# Mutating a nanobody against a resolvase domain-containing protein

A glutamate sits in a target loop just beyond a pair of aromatic side chains, and the starting nanobody gathers its CDR2 around it. The target is a resolvase domain-containing protein from Gammaproteobacteria.

Target sequence: MRDNGNTGISTTKVATLLLTLRIENNSKFVRGKKRTIEHIEHFYLDEYDAQRRSNGEYELKVPYDSDAELDDTVNELLSDIASGADDRHCFSESEVHMEGTDRYW

Starting nanobody: QVQLVESGGGMVQPGGSLRLSCAASGFTFKNYGMSWVRRAPGKGPEWVSYIRFYKGEKLYADSVKGRFTISRDNAKNTLYLQMNSLKPEDTALYYCARGIGIPGKFSYWGQGTQVTVSS

Structure prediction before any mutation:
């Protein structure tokens, strides 16, 4: 039994999402790019069993019971990445797409 | 209509214990990691603890390691914080929040439950 009583009729799905992430220091006097990437990986991406692909994208396994919840999860993840980078004096750019579809965030 | 409702706060003496609860509704609780965050008088929010949804890994701020234990019951949509060996500096309004995020920047968090540690 994989679903422990959410709605009683939902079946949890798992999306394979591909995250493109670019992190840069926002000043030549601040060195934190590598540590910021490591923080994002450990705190935000490891939750979704993140694996680096050969092209540099992060493959994430994201559970969801509805499309609305998937949107909410991804938007929250992107917001967390941006805030975490900003708090560490880095610029971030990120994009997520769902593998096998034309769905982007 | 994500709702997070904290309870279990109160007044205790130094060295005492409390167990906080957070009842979650309006989202699929089991699919999200969950945090406890606290706000002491006159201070900004401080992250306290996090529990992952996937493997149940538990993370703690250094100030609470060894004293606090986070846990969850996905069947009851409830998050817990067991607080032992409480100190006056643990006095704060304690919130549960969805995700790990930056303190004060969570998308969803509750109204909080007050913990006061005083002689």
């Amino acid at each position: 039994m994989r679903d422990n009583g959410n709605t009683g009729i939902s079946t949890t799905k798992v999306a394979t999402l591909l995250l493109t992430l670019r992190i840069e220091n926002n000043s030549k006097f601040v060195r934190g790019k590598k540590r910021t990437i490591e923080h994002i990986e450990h705190f935000y991406l490891d939750e979704y069993d993140a694996q680096r692909r050969s092209n540099g994208e992060y493959e994430l396994k994201v559970p969801y019971d509805s499309d609305a919840e998937l949107d909410d999860t991804v938007n929250e993840l992107l917001s967390d990445i941006a805030s975490g980078a900003d708090d560490r004096h880095c610029f971030s750019e990120s994009e997520v797409h769902m593998e096998g579809t034309d769905r982007y965030w | 209509q994500v709702q997070l409702v904290e309870s279990g706060g109160g007044m205790v003496q130094p060295g005492g214990s409390l167990r906080l609860s957070c009842a979650a509704s309006g989202f699929t609780f089991k699919n999200y990691g969950m945090s406890w965050v606290r706000r002491a008088p006159g201070k900004g929010p401080e992250w306290v603890s996090y529990i992952r949804f996937y493997k149940g890994e538990k993370l703690y701020a250094d100030s609470v390691k060894g004293r606090f234990t986070i846990s969850r019951d996905n069947a009851k949509n409830t998050l817990y914080l067991q607080m032992n060996s409480l100190k006056p500096e643990d006095t704060a309004l304690y919130y549960c929040a969805r995700g790990i995020g930056i303190p004060g920047k969570f998308s969803y968090w509750g109204q909080g439950t007050q913990v006061t540690v005083s002689s």

All structures and mutation effects here come from a computational model, not from measurement. Numbering runs sequentially along each chain, without an antibody scheme. Each variant is built from and compared with the reference, the best design so far.

## N31D and L59R

Q: What happens with N31D in CDR1 and L59R in CDR2?

A: Predicted affinity decreases sharply, so the start remains the reference. There, N31 rests against target P63 and L59 against target F43. The variant has no reliable pose, but both mutations put charge beside nonpolar partners, a plausible cost.

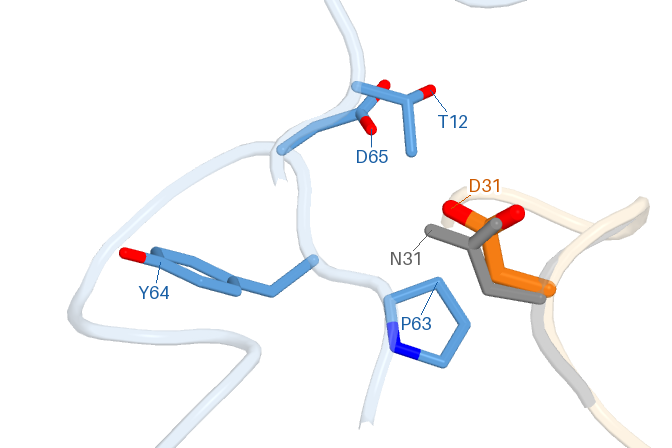
N31D laid onto the earlier pose near target T12, P63 and D65, with the old side chain gray, the new one orange and target residues blue. Each close-up shows one of several predicted models, with close polar atoms joined by dashes; the description keeps to bonds found in a majority of the models.

## Y54R and P103E

Q: How do Y54R in CDR2 and P103E in CDR3 fare?

A: The variant outperforms the start in silico and becomes the reference. Y54 lies against target D49, and R54 adds a salt bridge to that contact. P103 has no steady partner, whereas E103 hydrogen-bonds to target H39 and Y44 and pairs with target R88, despite the like charge of target D87 nearby. Both mutations match charges, and either could explain the gain.

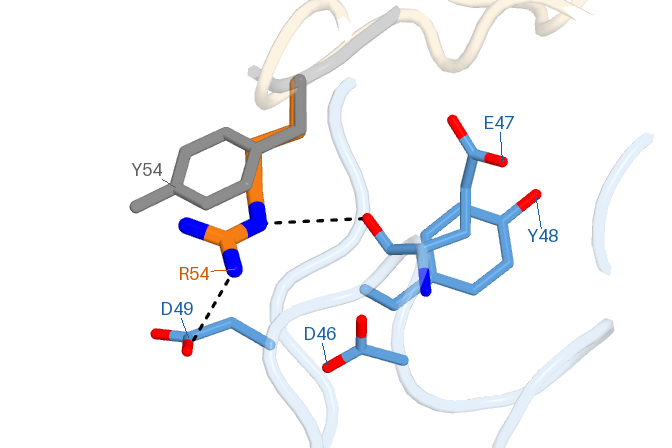
Y54R beside target D46, E47, Y48 and D49.

## R54I and I100R

Q: What if R54I accompanies I100R in CDR3?

A: The pair is computed to be unfavorable and is dropped. R54I removes the salt bridge to target D49, while I100R puts a charge where isoleucine meets target F43 and Y44. With no dependable pose, the cause stays open.

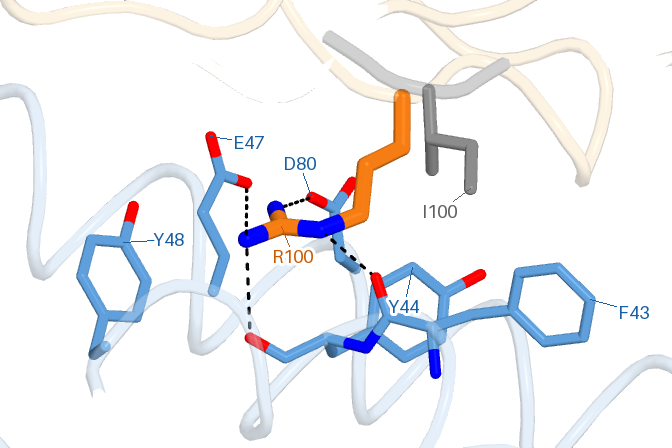
I100R with target F43, Y44, E47 and D80.

## R98N and S107M

Q: What do R98N and S107M do to CDR3?

A: They make binding far less likely, by the model, and neither is kept. Target E76 forms a salt bridge with R98 and only grazes S107. The new geometry is uncertain, but a short, neutral asparagine cannot replace that charge pairing.

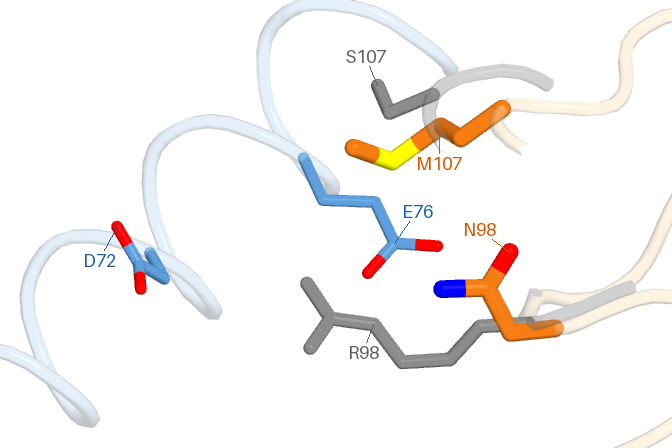
R98N and S107M near target D72 and E76.

## T28S and R54I

Q: How does T28S in CDR1 combine with R54I?

A: Predicted affinity is essentially unchanged, and the reference stays. S28 keeps threonine's hydrogen bond to target E69 and adds target D65, which binder K30 and N31 also engage. I54 trades the salt bridge for contact with target Y48 and P63 and a backbone hydrogen bond to target E47. Gains and losses may cancel, which hints that I100R was the costlier partner of R54I earlier.

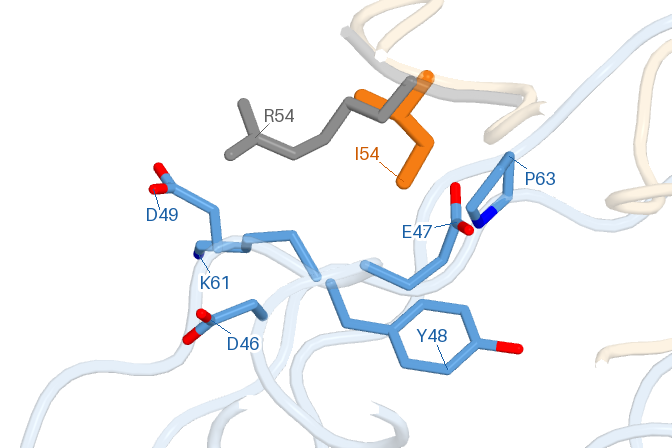
R54I among target E47, Y48, D49 and P63.

## I102L and E103A

Q: What follows from I102L and E103A, neighbors in CDR3?

A: This variant is far inferior by the score and is set aside. I102 touches target F43, and leucine offers similar chemistry in another shape. Alanine cannot make E103's polar links to target H39, Y44 and R88. That looks like the larger loss, though no trustworthy pose confirms it.

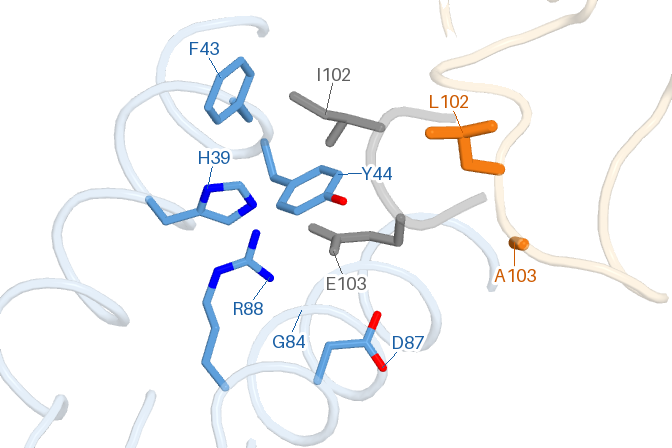
E103A and I102L laid onto the earlier pose, with target H39, F43, Y44 and R88.

## R54Y and L59F

Q: How does CDR2 respond to the aromatic mutations R54Y and L59F?

A: Predicted affinity falls steeply, so the reference stands. Tyrosine gives up the salt bridge to target D49, and phenylalanine adds bulk where L59 meets target F43. The model cannot place this variant confidently. Since it does place the start, which has Y54, crowding at position 59 is a reasonable suspicion.

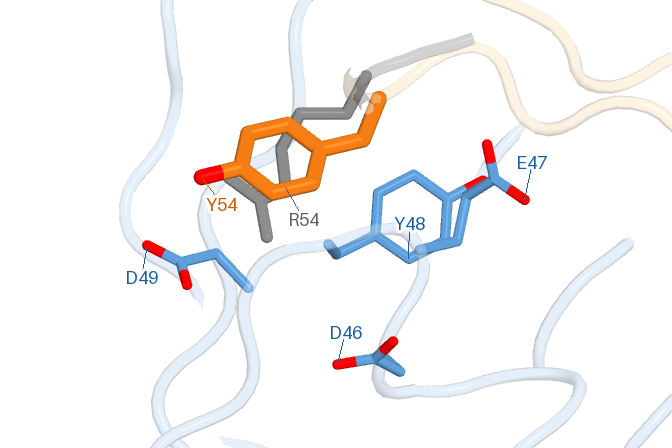
R54Y laid onto the earlier pose beside target D46 through D49.

## F53H and E103Y

Q: What is the effect of F53H with E103Y?

A: The combination underperforms badly in silico and is discarded. F53 nestles against target E47, Y48 and P63, where a more polar histidine may fit poorly. Tyrosine lacks the charge that E103 offers target R88. No clear pose emerges to separate these explanations.

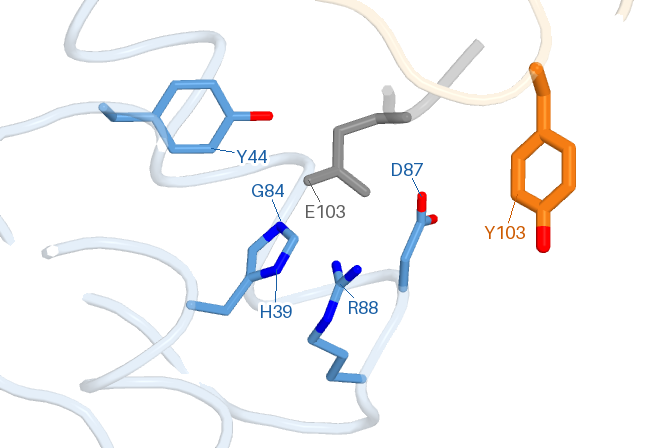
E103Y laid onto the earlier pose near target H39, Y44, D87 and R88.

## R54V and E103Y

Q: And if E103Y comes with R54V?

A: Binding is again much less likely, by the model, and the reference holds. The salt bridges from R54 to target D49 and from E103 to target R88 both become impossible. The pose is unresolved, so blaming them remains an inference.

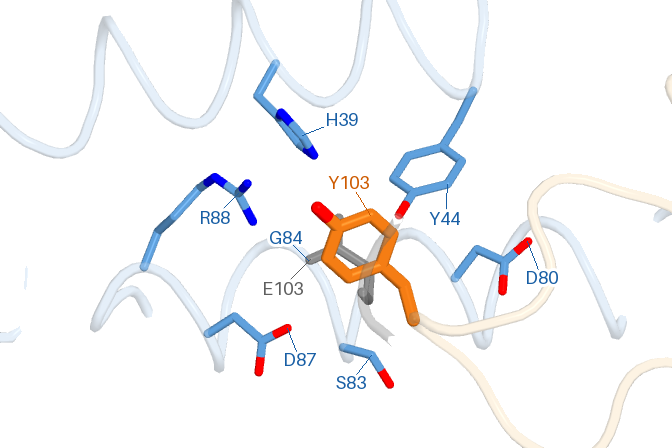
E103Y with target H39, Y44, D87 and R88.

## F53K and S107H

Q: Where do F53K and S107H leave the design?

A: It ranks far below the reference by the score, and neither mutation stays. S107 hardly reaches target E76, whereas F53 sits against target Y48 and P63. Replacing that ring with a flexible, charged lysine seems the likelier problem, although the model settles on no pose.

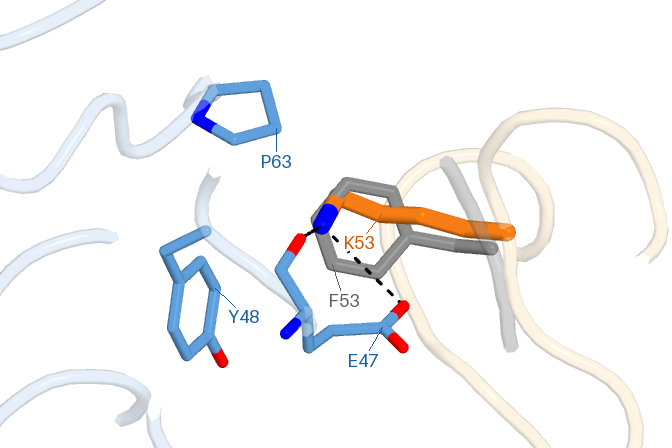
F53K beside target E47, Y48 and P63.

## T28S and R54N

Q: What does T28S do alongside R54N?

A: Predicted affinity increases greatly, making this the new reference. N54 replaces arginine's salt bridge with hydrogen bonds to target D49 and the backbone of target E47. Binder S28, K30 and N31 again engage target D65.

The earlier T28S variant differs only in having I54, so asparagine accounts for the gap between the two. Its short amide probably suits the polar groups of this target loop. What serine contributes alone is untested.

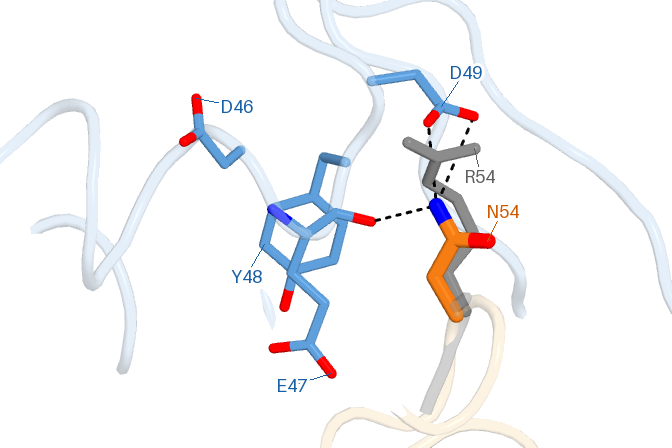
R54N beside target D46, E47, Y48 and D49.

## N31F and E103Y

Q: How does the new reference take N31F and E103Y?

A: The pair is computed to be strongly unfavorable and is not kept. F31 lies against target T12, P63 and Y64 but loses N31's hydrogen bonds to target D65 and E69, while binder K30 loses its own polar links. Y103 merely leans on target D87, abandoning target H39, Y44 and R88. Packing appears a poor substitute for these bonds.

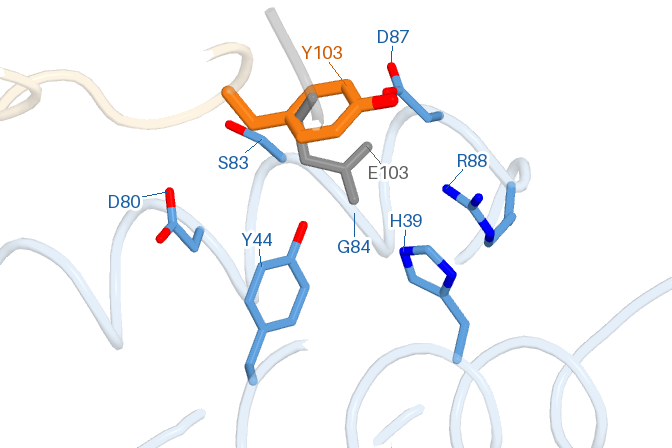
E103Y among target H39, Y44, S83, D87 and R88.

## G33K and E103D

Q: What about G33K in CDR1 with E103D?

A: The variant underperforms in silico, leaving the reference in place. G33 only skims target E47, while K33 forms a salt bridge with it. D103 retains glutamate's polar partners but loses its snug fit against target Y44, S83 and G84. The shorter acid or the added bulk at position 33 could be responsible.

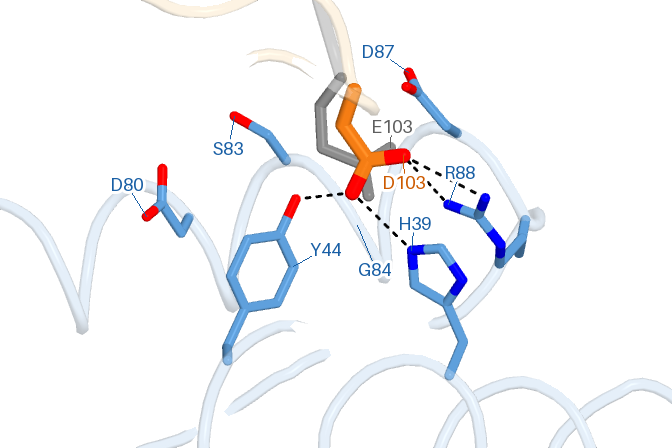
E103D with target H39, Y44, S83, G84 and R88.

## N31F and Y32H

Q: What comes of the adjacent mutations N31F and Y32H?

A: Predicted affinity decreases, and both are dropped. F31 again exchanges hydrogen bonds for packing, and binder K30 again loses its bonds to target T12 and D65. Y32 rests on target E69, but H32 only brushes target T73 and E76. CDR1 seems to lose some grip on this acidic patch.

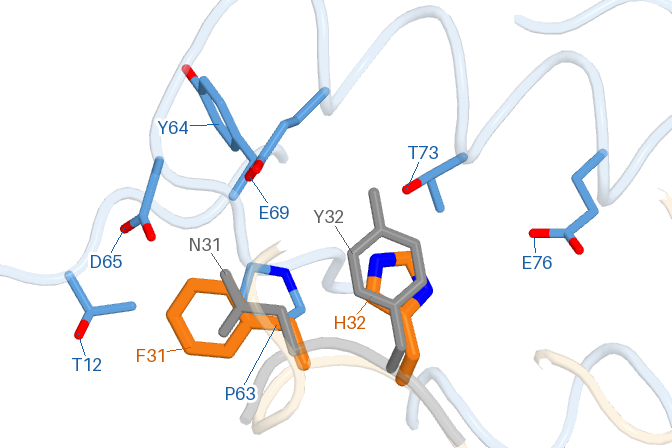
N31F and Y32H near target P63, D65, E69 and T73.

## Y32R and F53Y

Q: How do Y32R and F53Y compare with the reference?

A: They are inferior by the score and go no further. R32 leaves target E69 for a hydrogen bond to target T73 and a salt bridge with target E76. Y53 keeps phenylalanine's contacts, but neighboring N54 loses its hydrogen bond to target D49. Such indirect losses may outweigh the new charge pair.

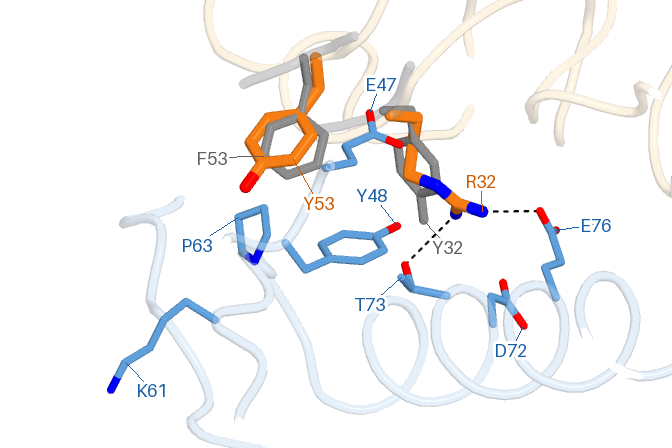
F53Y and Y32R with target E47, Y48, P63, T73 and E76.

## N31Y and F53Y

Q: What if N31Y and F53Y introduce tyrosines together?

A: The model makes binding far less likely, so the reference is retained. N31 and F53 both touch target P63, and enlarging both might crowd it while disrupting N31's bonds to target D65 and E69. There is no reliable pose to check this against.

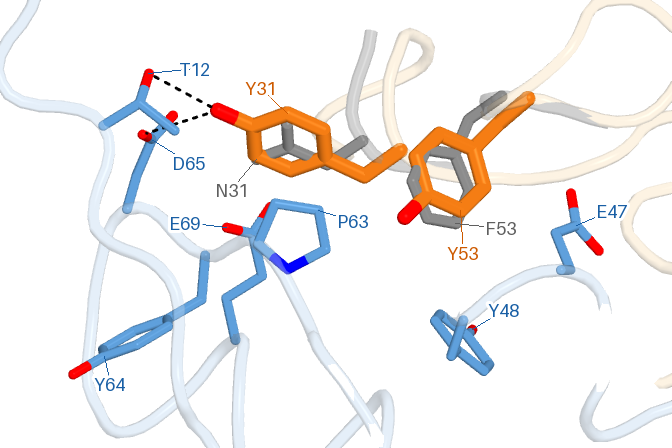
N31Y and F53Y around target Y48, P63, D65 and E69.

## N31F and I100R

Q: What results from pairing N31F with I100R?

A: A large drop in predicted affinity rules the pair out. F31 repeats its trade of polar bonds for packing. R100 still touches target Y44 but loses isoleucine's contact with target F43, consistent with an aromatic patch that prefers a nonpolar partner.

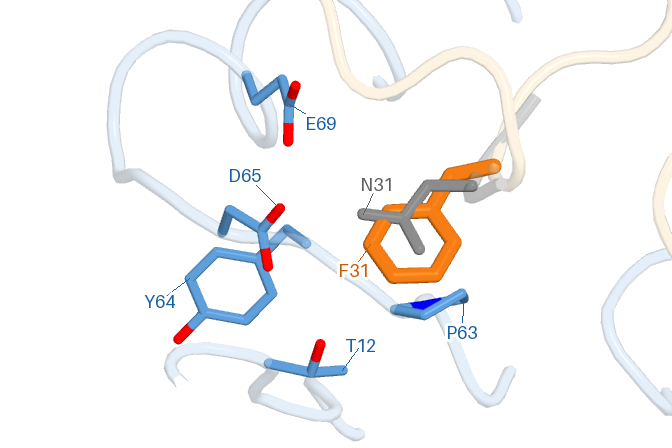
N31F beside target T12, P63, Y64, D65 and E69.

## K30H and K105H

Q: What happens when K30H and K105H swap lysines for histidines?

A: The variant is about level in silico, and the reference stays. H30 keeps the hydrogen bond to target T12 without the salt bridge to target D65. In CDR3, H105 loses lysine's hydrogen bond to target S83. Neither lost contact appears essential.

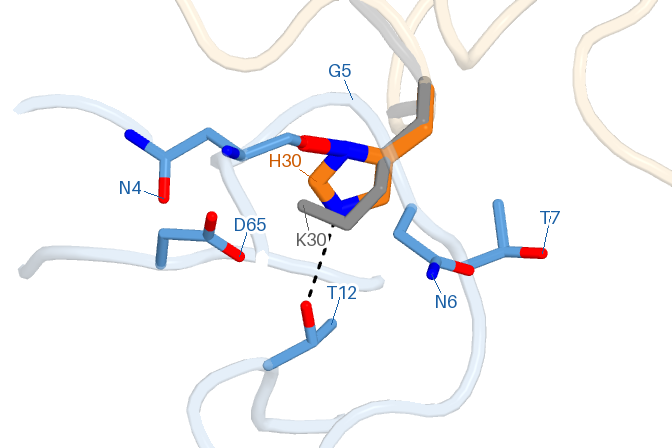
K30H near target N4, T7, T12 and D65.

## Y32H and N54R

Q: How does Y32H fare with N54R?

A: The pair is computed to be unfavorable and is not adopted. H32 hydrogen-bonds to target E69, where tyrosine rested. R54 forms salt bridges with target D46 and D49, in place of asparagine's neutral bond to the latter, and binder E57 ends up near the like-charged target D46. That repulsion may matter, but the contacts do not clearly explain the decline.

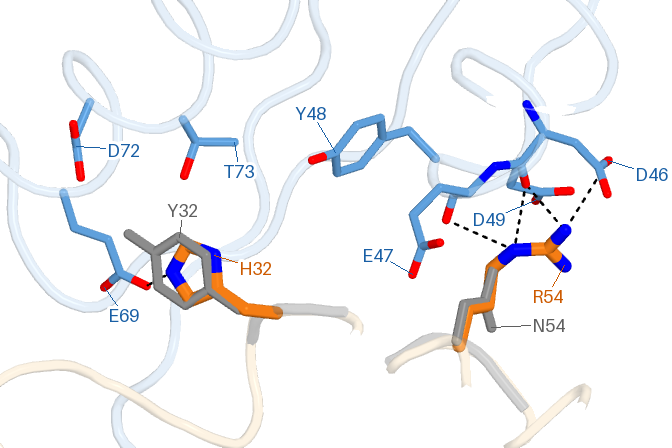
N54R and Y32H with target D46, E47, D49 and E69.

## The best design: T28S, Y54N and P103E

The top-ranked sequence is: QVQLVESGGGMVQPGGSLRLSCAASGFSFKNYGMSWVRRAPGKGPEWVSYIRFNKGEKLYADSVKGRFTISRDNAKNTLYLQMNSLKPEDTALYYCARGIGIEGKFSYWGQGTQVTVSS

It far outperforms the start in silico, and its predicted interface is moderately confident.

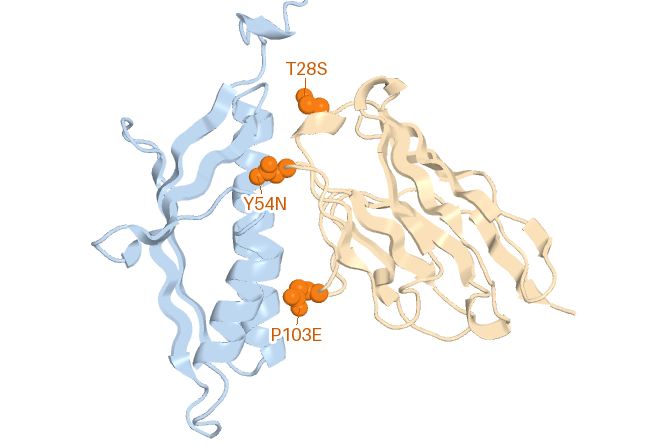
The whole final complex, with the target pale blue, the binder pale orange and the side chains changed by T28S, Y54N and P103E as orange spheres.

## What this target wants

Along the target's acidic loops, the predictions favor compact hydrogen-bonding side chains: binder N54 at target E47 and D49, and binder S28 and N31 at target D65 and the nearby helical E69. Binder Y50 and R52 also contact target E47, while F53 supplies a nonpolar ring against target Y48 and P63.

On the helices, the predictions favor aliphatic L59, I100 and I102 around target F43 and Y44, a positive R98 facing target E76, and glutamate at position 103 reaching target H39, Y44 and R88. Binder positions 30 and 105 seem more tolerant.

Because mutations come in pairs, the cautions are inferences. The predictions argue against aromatic rings at binder position 31, replacing Y32 or F53, putting arginine against target F43, and removing the charge of R98 or E103. Even on this acidic surface, an extra salt bridge does not ensure higher predicted affinity.